Target, ribonuclease H from bacteria: MVRGCFDGASRGNPGEACAGAFLEDQDGKVLWECSQYLGVRTNNEAEYEALLRLLEEARRRGVAELEVCGDSRLVVCQVNRQWKINLPHLRELASRAWELMEGMKVTLRWVPREQNARADALSNRALDERKRG

Starting antibody Fv: VH: EVQLQESGPSLVKPSQTLSLTCSVTGDSVADHTWSWIRKFPGNKLEYMGYINDDGRTYYHPSLKSRISITRDTSKNQHYLQLSSVTTEDTATYYCANFGLSYWGEGTLVTVSA VL: DIVLTQSPATLSVTPGDSVSLSCRASQSVDFYLHWYQQKSHESPRLLIKYTDMLVSGIPSRFSGSGSGTDFTLSINSVETEDFGMYFCQQSGGLPFTFGGGTKLEIK

Predicted structure:
Amino acid sequence: MVRGCFDGASRGNPGEACAGAFLEDQDGKVLWECSQYLGVRTNNEAEYEALLRLLEEARRRGVAELEVCGDSRLVVCQVNRQWKINLPHLRELASRAWELMEGMKVTLRWVPREQNARADALSNRALDERKRG
Amino acid sequence: EVQLQESGPSLVKPSQTLSLTCSVTGDSVADHTWSWIRKFPGNKLEYMGYINDDGRTYYHPSLKSRISITRDTSKNQHYLQLSSVTTEDTATYYCANFGLSYWGEGTLVTVSA
Amino acid sequence: DIVLTQSPATLSVTPGDSVSLSCRASQSVDFYLHWYQQKSHESPRLLIKYTDMLVSGIPSRFSGSGSGTDFTLSINSVETEDFGMYFCQQSGGLPFTFGGGTKLEIK
Repeated sequence: MVRGCFDGASRGNPGEACAGAFLEDQDGKVLWECSQYLGVRTNNEAEYEALLRLLEEARRRGVAELEVCGDSRLVVCQVNRQWKINLPHLRELASRAWELMEGMKVTLRWVPREQNARADALSNRALDERKRG
Repeated sequence: EVQLQESGPSLVKPSQTLSLTCSVTGDSVADHTWSWIRKFPGNKLEYMGYINDDGRTYYHPSLKSRISITRDTSKNQHYLQLSSVTTEDTATYYCANFGLSYWGEGTLVTVSA
Repeated sequence: DIVLTQSPATLSVTPGDSVSLSCRASQSVDFYLHWYQQKSHESPRLLIKYTDMLVSGIPSRFSGSGSGTDFTLSINSVETEDFGMYFCQQSGGLPFTFGGGTKLEIK
């Protein structure tokens, strides 16, 4: 089973934001990773954008079954439809996630921040690299 | 607005290859996943397969040995080929986006001697 | 394949009636269930996506409900332009499949 984690980071809410995500095989071998600057976003927007990039890559790879972890309670609960989505722009992001998940069996789980360290490092890498340039 | 239109022959002989073109306007074929669906006499709809934005395909298992979905991004078109057709392949063929929210007009293809 | 069974096969009503169309899946499709209308000589039109999300431009008299294996399309106060075929479609698993349809016709 392919596994992945996502994290969105912003330096302010809104602030300069990045998406971090990765995919790995069942043995923990990294198949793909992403560290991408997003411009100015809210925390929730950055988290959604990280999830979307993970799902886009899984779909390109023809992944049939996928486990995804993230530390955003809001994104996990909204995409799983455990919470209503009241803001139109978040509803649009969730709809994009659902379309990408069609035809895949995706299990999306919340994890504590301490258990999402790799995705967190990827999201902060792009921000750190911009500052050095 | 995205528009799709099917084109190709309306009559195909048994054992030949059915070939259809979907022309897309209002969006880029290269950026999305595109689907083919057919509707048999009697209102039975069948999802045939798709082609991803990177050219990878999915085919319905019952069609896998006979179907090919391809694209030409410079012409903004994608294509359906179905080989070794029989009269049971007589149907109206539709192209659509992946989410099945935009459909072509459909083209009836009759397989007959 | 996930089989979608629609009932009834035909529903005869008078304009102004409120109706419900059923779609039952052979296994859970979670919320990945969509509803289409198809009138004679037309392409399918998406009405409801993801169980209950009304598509832009579709009249609010249409609504969807359900989860897992049991889904309903409701039309509150049927209008004359609503007569035609209605199909459910699942995208929870490949191959994507359609129901056999319900014909909504004038009584």

Binder residues are marked HC (heavy chain) or LC (light chain), and unmarked residues belong to the target. Numbering runs sequentially along each chain. All structures and effects on binding here are computed estimates, not measurements.

The site combines helical residues R59, R60, W98 and E99 with loop residues R81, E102 and G103. At the start, LC F31, LC Y32 and LC Y50 gather around W98, LC D52 forms a salt bridge with R81, and CDR-L3 lies against E102 and G103. HC F98 rests on R59, E99 and E102, while CDR-H2 reaches R60. Each mutant is made from, and compared with, the best design so far, called the incumbent.

## Mutant 1

Q: What does HC D54Y do in CDR-H2?

A: It is expected to reduce affinity greatly, and is dropped. The aspartate only grazes R60, while the tyrosine mutant cannot be placed reliably on the target. Lost negative charge or added bulk may matter, but so faint a contact explains little.

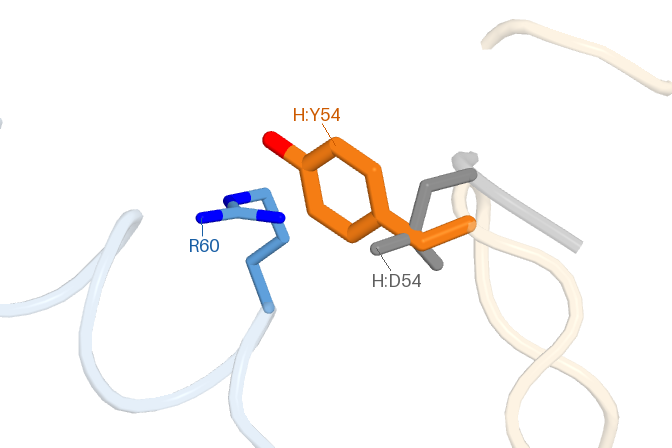
HC D54Y near R60, with the old side chain gray, the new one orange and target residues blue. Only one of the repeated predictions is pictured each time, with dashes for its possible hydrogen bonds; some don't hold up in repeat predictions, and the text doesn't count them.

## Mutant 2

Q: What follows from LC S91A, which removes a hydroxyl in CDR-L3?

A: The mutation is expected to enhance affinity greatly, making this the incumbent. Like serine, alanine sits against E102 and shares a backbone hydrogen bond with G103. Nearby, LC H34 gains a hydrogen bond to E102, so removing the hydroxyl may let that glutamate settle more favorably.

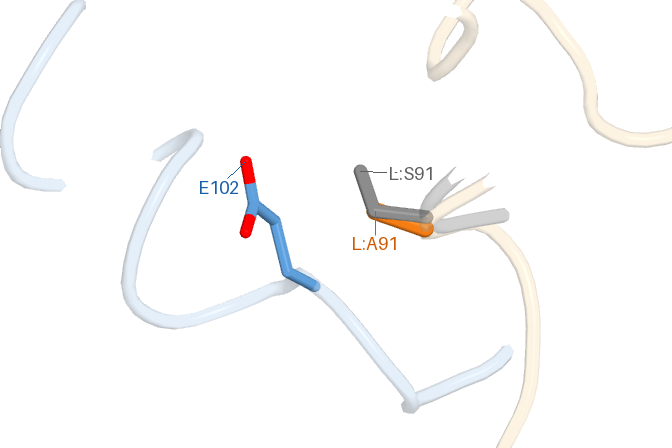
LC S91A beside E102.

## Mutant 3

Q: How do HC D53Q, LC F31Q, LC Y50N and LC L94Q fare together?

A: They are expected to reduce affinity sharply, and the incumbent stays. LC positions 31 and 50 lose their hold on R81 and W98, and the latter also lets go of E102. The binder sits differently, with LC Q94 on P14 and HC Q53 skimming Y37 to V40. Losing the aromatic rings is a plausible cause, though no mutation is isolated.

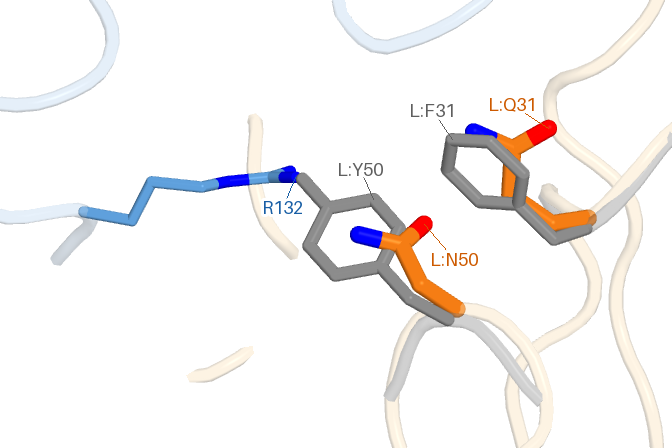
LC Y50N and LC F31Q with R132, the old binder overlaid on the new pose.

## Mutant 4

Q: What about histidine in CDR-L3, LC A91H?

A: A large reduction in affinity is expected, so alanine stays. No dependable binding arrangement emerges. Alanine lies directly against E102 with its backbone bonded to G103, which probably leaves too little room for a ring.

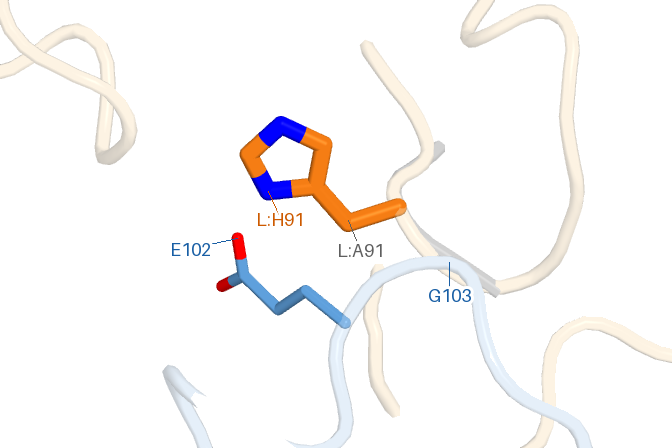
LC A91H with E102 and G103, overlaid on the earlier pose.

## Mutant 5

Q: How does LC L94N, further along CDR-L3, compare?

A: Expected affinity is about the same, and leucine is kept. Asparagine only brushes G103, where leucine rests against it. Elsewhere, HC Y50 gains a hydrogen bond to R59 and HC R56 settles against R60, perhaps compensating.

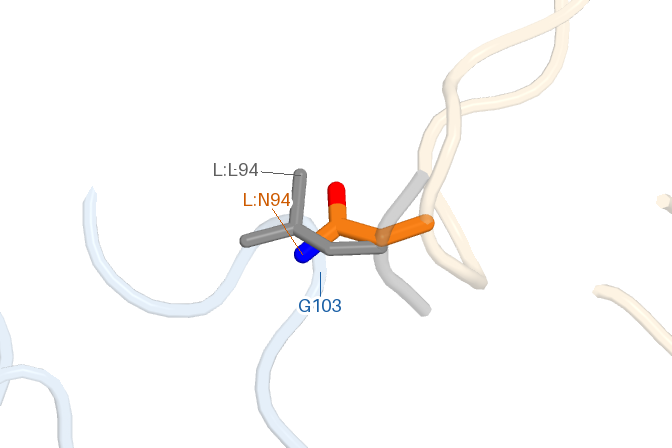
LC L94N beside G103.

## Mutant 6

Q: What happens when LC F31D puts an acid in CDR-L1?

A: It is expected to reduce affinity and is not kept. Phenylalanine lies against R81 and W98. The aspartate might seem a partner for R81, but the binder shifts and it pairs with K131 instead. This patch apparently prefers a broad nonpolar face to a complementary charge.

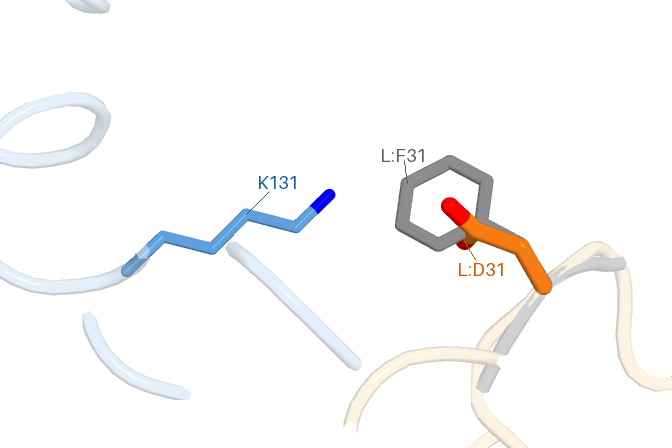
LC F31D with K131, the old binder overlaid on the new pose.

## Mutant 7

Q: And the neighboring mutation, LC Y32F?

A: This one is expected to enhance affinity and joins the incumbent. The ring keeps W98 and E102 and adds M101, while LC F96 picks up contact with G103. Without its hydroxyl, the ring probably fits better beside the nonpolar methionine.

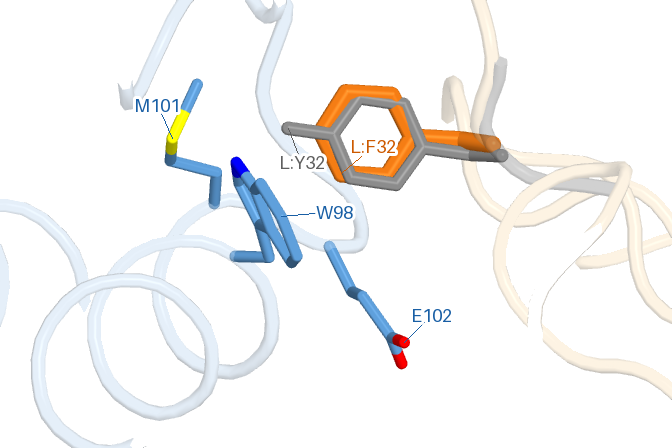
LC Y32F among W98, M101 and E102.

## Mutant 8

Q: What does HC R56F change in CDR-H2?

A: Predicted affinity holds level, and the incumbent stands. Arginine's hydrogen bond to the R60 backbone gives way to ring packing against G62, seemingly an even trade.

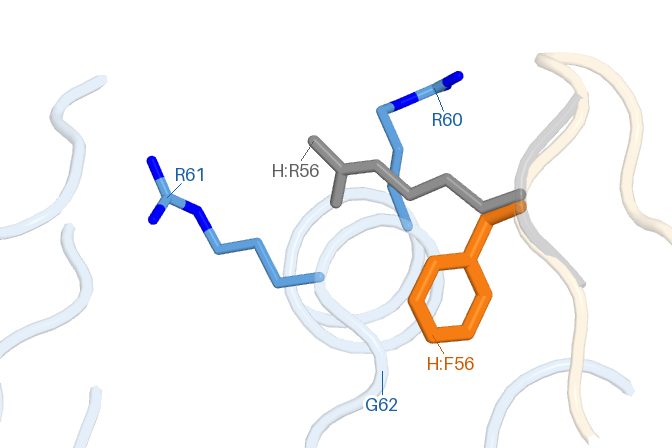
HC R56F near R60, R61 and G62.

## Mutant 9

Q: What comes of adding a ring to CDR-L3 with LC G92F?

A: No real change in affinity is expected, so glycine remains. Glycine lightly touches G103, M104 and K105, whereas phenylalanine leans on K105. There appears to be room for a ring, but it brings no clear benefit alone.

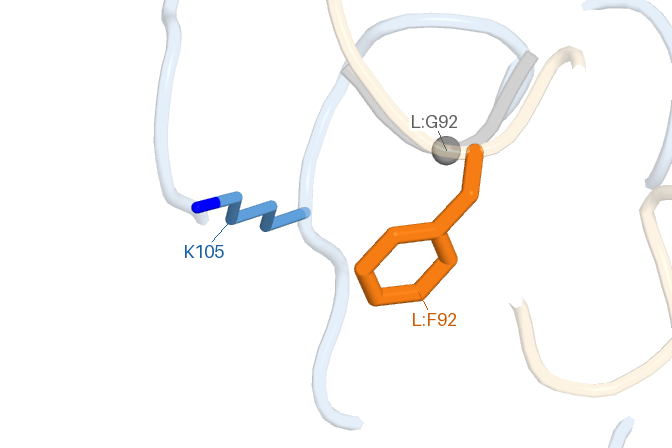
LC G92F beside K105.

## Mutant 10

Q: How does the set HC F98L, LC F32Y, LC D52E and LC F96E perform?

A: It is expected to reduce affinity greatly and is discarded. The mutant has no trustworthy placement. In the incumbent, all three phenylalanines touch E102, and LC D52 pairs with R81. An acid at LC 96 could repel E102, and LC F32Y undoes an earlier gain, but their shares cannot be separated.

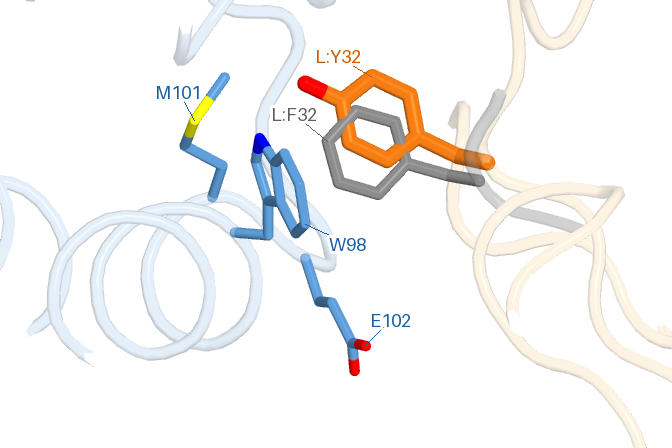
LC F32Y with W98, M101 and E102, overlaid on the earlier pose.

## Mutant 11

Q: What if HC F98L and LC F32Y come with LC F31R and LC G92S?

A: A steep fall in affinity is predicted, and none is kept. How this mutant would sit is uncertain. The mutations alter rings that cover R59, R81, W98 and E102, along with the glycine near K105. Arginine at LC 31 may repel R81, one of several possible causes.

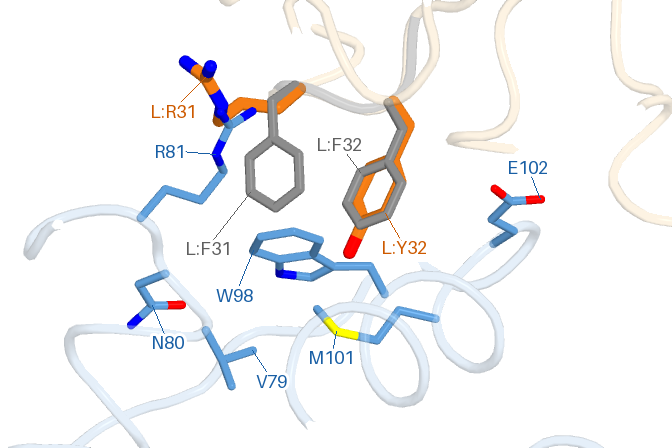
LC F32Y and LC F31R near R81, W98, M101 and E102, overlaid on the earlier pose.

## Mutant 12

Q: What does removing a CDR-L2 hydroxyl through LC Y50F do?

A: It is expected to leave affinity about unchanged, and tyrosine stays. The hydrogen bond to E102 goes, but the ring still covers W98 and E102, adds E99 and keeps its backbone bond to R81. HC D53 gains a salt bridge with R60, while LC F96 leaves G103. The hydroxyl seems dispensable.

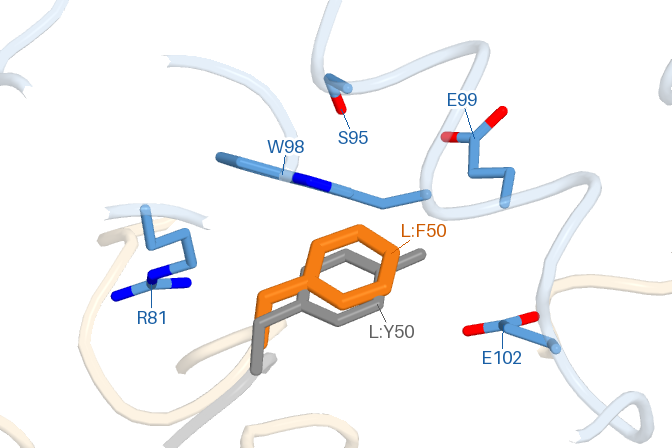
LC Y50F among R81, W98, E99 and E102.

## Mutant 13

Q: What is the effect of HC N52S in CDR-H2?

A: Expected affinity hardly moves, and the incumbent remains. Neither side chain touches the target consistently, which probably explains the indifference.

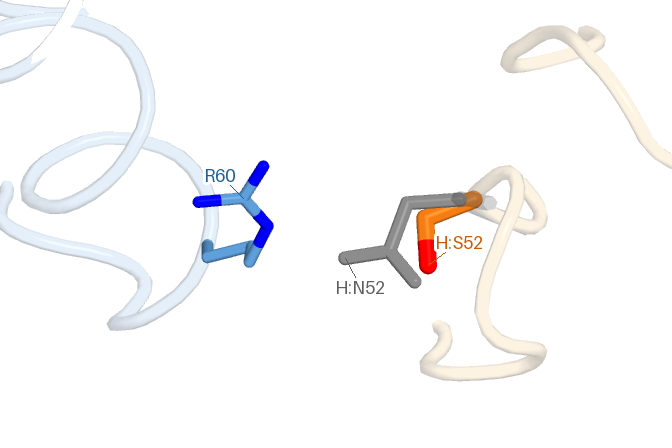
HC N52S with R60.

## Mutant 14

Q: How does CDR-H3 respond to HC F98Q?

A: Similar affinity is predicted, so phenylalanine is retained. Packing against R59 and E102 is exchanged for a hydrogen bond to the E99 backbone, and HC D53 forms a salt bridge with R60. Polar contacts can apparently stand in for this ring.

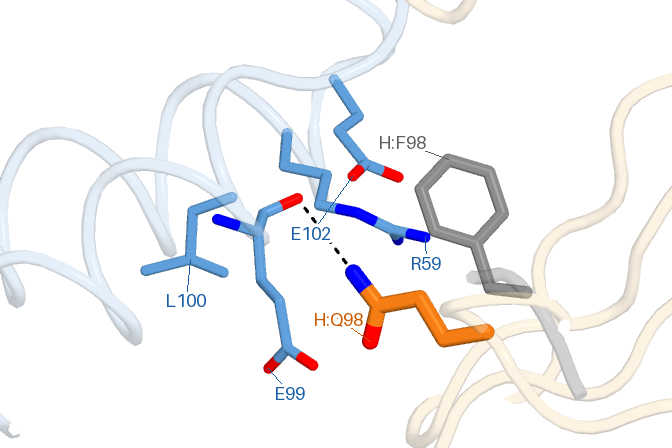
HC F98Q near R59, E99 and E102.

## Mutant 15

Q: Where do HC T33W, HC D53S, HC F98W and LC F31K lead?

A: Together they are expected to reduce affinity greatly, and are dropped. Both tryptophans lie against R59, but HC T33's hydrogen bond to it is gone, and HC 53 remains out of contact. LC K31 replaces ring packing with a positive charge near R81, while HC R56 loses its backbone bond to R60 and sits near that residue's like charge. Repulsion plausibly contributes.

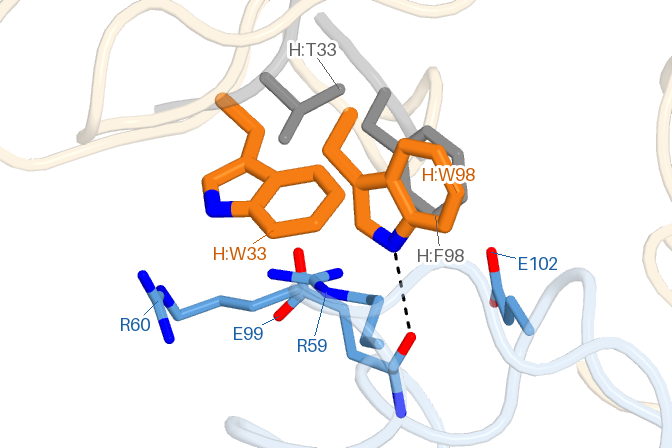
HC F98W and HC T33W with R59, R60, E99 and E102.

## Mutant 16

Q: What results from HC D53N, HC F98M, LC Y50R and LC T51N?

A: The combination is expected to reduce affinity, leaving the incumbent in place. LC R50 keeps R81 and W98 and forms a salt bridge with E102, but neither it nor HC M98 covers E102 as the rings do. LC 51 loses a faint touch on R81, HC T33 loses its bond to R59, and HC R56 nears the like-charged R60. The salt bridge apparently cannot offset these changes.

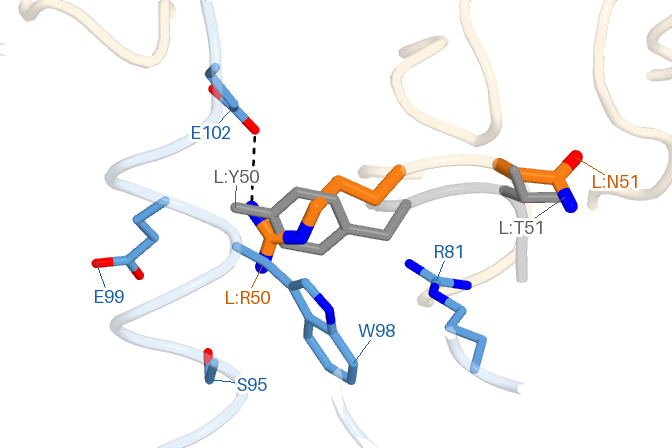
LC Y50R and LC T51N near R81, W98 and E102.

## Mutant 17

Q: What do HC R56F, LC D30Q, LC G92F and LC L94M do together?

A: They are expected to enhance affinity, and all are carried forward. LC Q30 hydrogen-bonds to the V106 backbone, where aspartate has no lasting contact. LC F92 rests on K105 and bonds backbone to backbone with G103, M104 and K105. LC M94 keeps leucine's packing against G103 and adds a backbone bond.

HC F56 trades the R60 hydrogen bond for packing against R61 and G62, and LC F31 reaches N80, although HC T33 releases R59 and LC F96 leaves G103. HC R56F and LC G92F are each neutral alone, so the gain may reflect the other mutations or cooperation within the set.

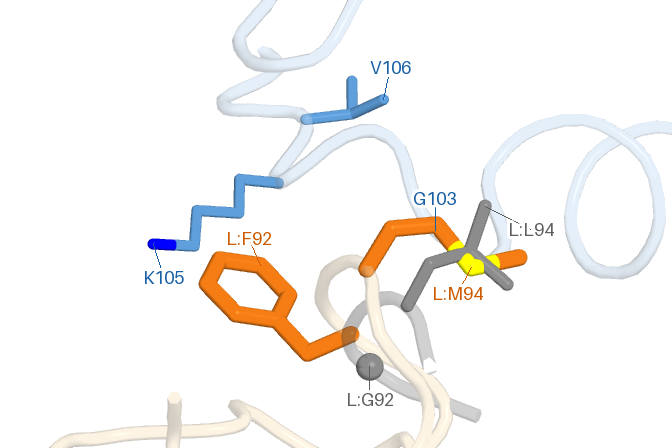
LC G92F and LC L94M along G103, K105 and V106.

## The resulting design

Mutant 17 is the best overall, with predicted affinity far above that of the start. It carries HC R56F, LC D30Q, LC Y32F, LC S91A, LC G92F and LC L94M.

Its sequence: VH: EVQLQESGPSLVKPSQTLSLTCSVTGDSVADHTWSWIRKFPGNKLEYMGYINDDGFTYYHPSLKSRISITRDTSKNQHYLQLSSVTTEDTATYYCANFGLSYWGEGTLVTVSA VL: DIVLTQSPATLSVTPGDSVSLSCRASQSVQFFLHWYQQKSHESPRLLIKYTDMLVSGIPSRFSGSGSGTDFTLSINSVETEDFGMYFCQQAFGMPFTFGGGTKLEIK

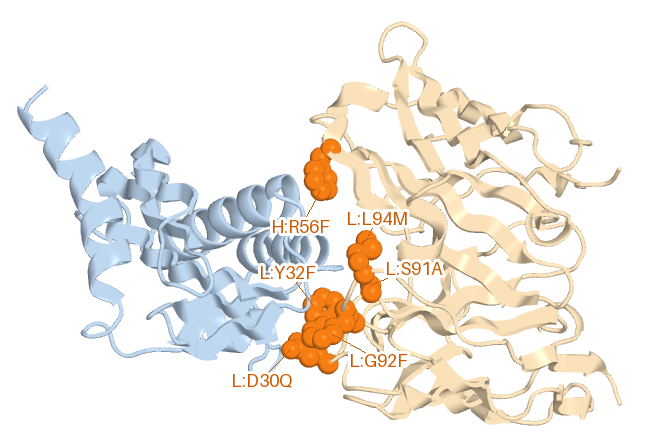
The whole complex, with the target pale blue, the binder pale orange and side chains that differ from the start as orange spheres.

## What this target wants

The predictions favor aromatic cover around W98 and E102: phenylalanine at LC 31 and LC 32, and tyrosine or phenylalanine at LC 50. Alongside, LC F96 lies against E102, LC H34 hydrogen-bonds to it, and LC D52 pairs with R81, though none of these is tested alone.

In CDR-L3 they favor a small, nonpolar alanine at LC 91, and the best design pairs this loop's backbone with G103 to K105 while LC Q30 reaches V106. LC 92, LC 94, HC 52, HC 56 and HC 98 each tolerate a different side chain.

They disfavor histidine at LC 91, tyrosine in place of HC D54, and charge in place of the LC F31 ring. Like charges near R60, R81 or E102 also look best avoided, although that evidence comes only from combined mutations.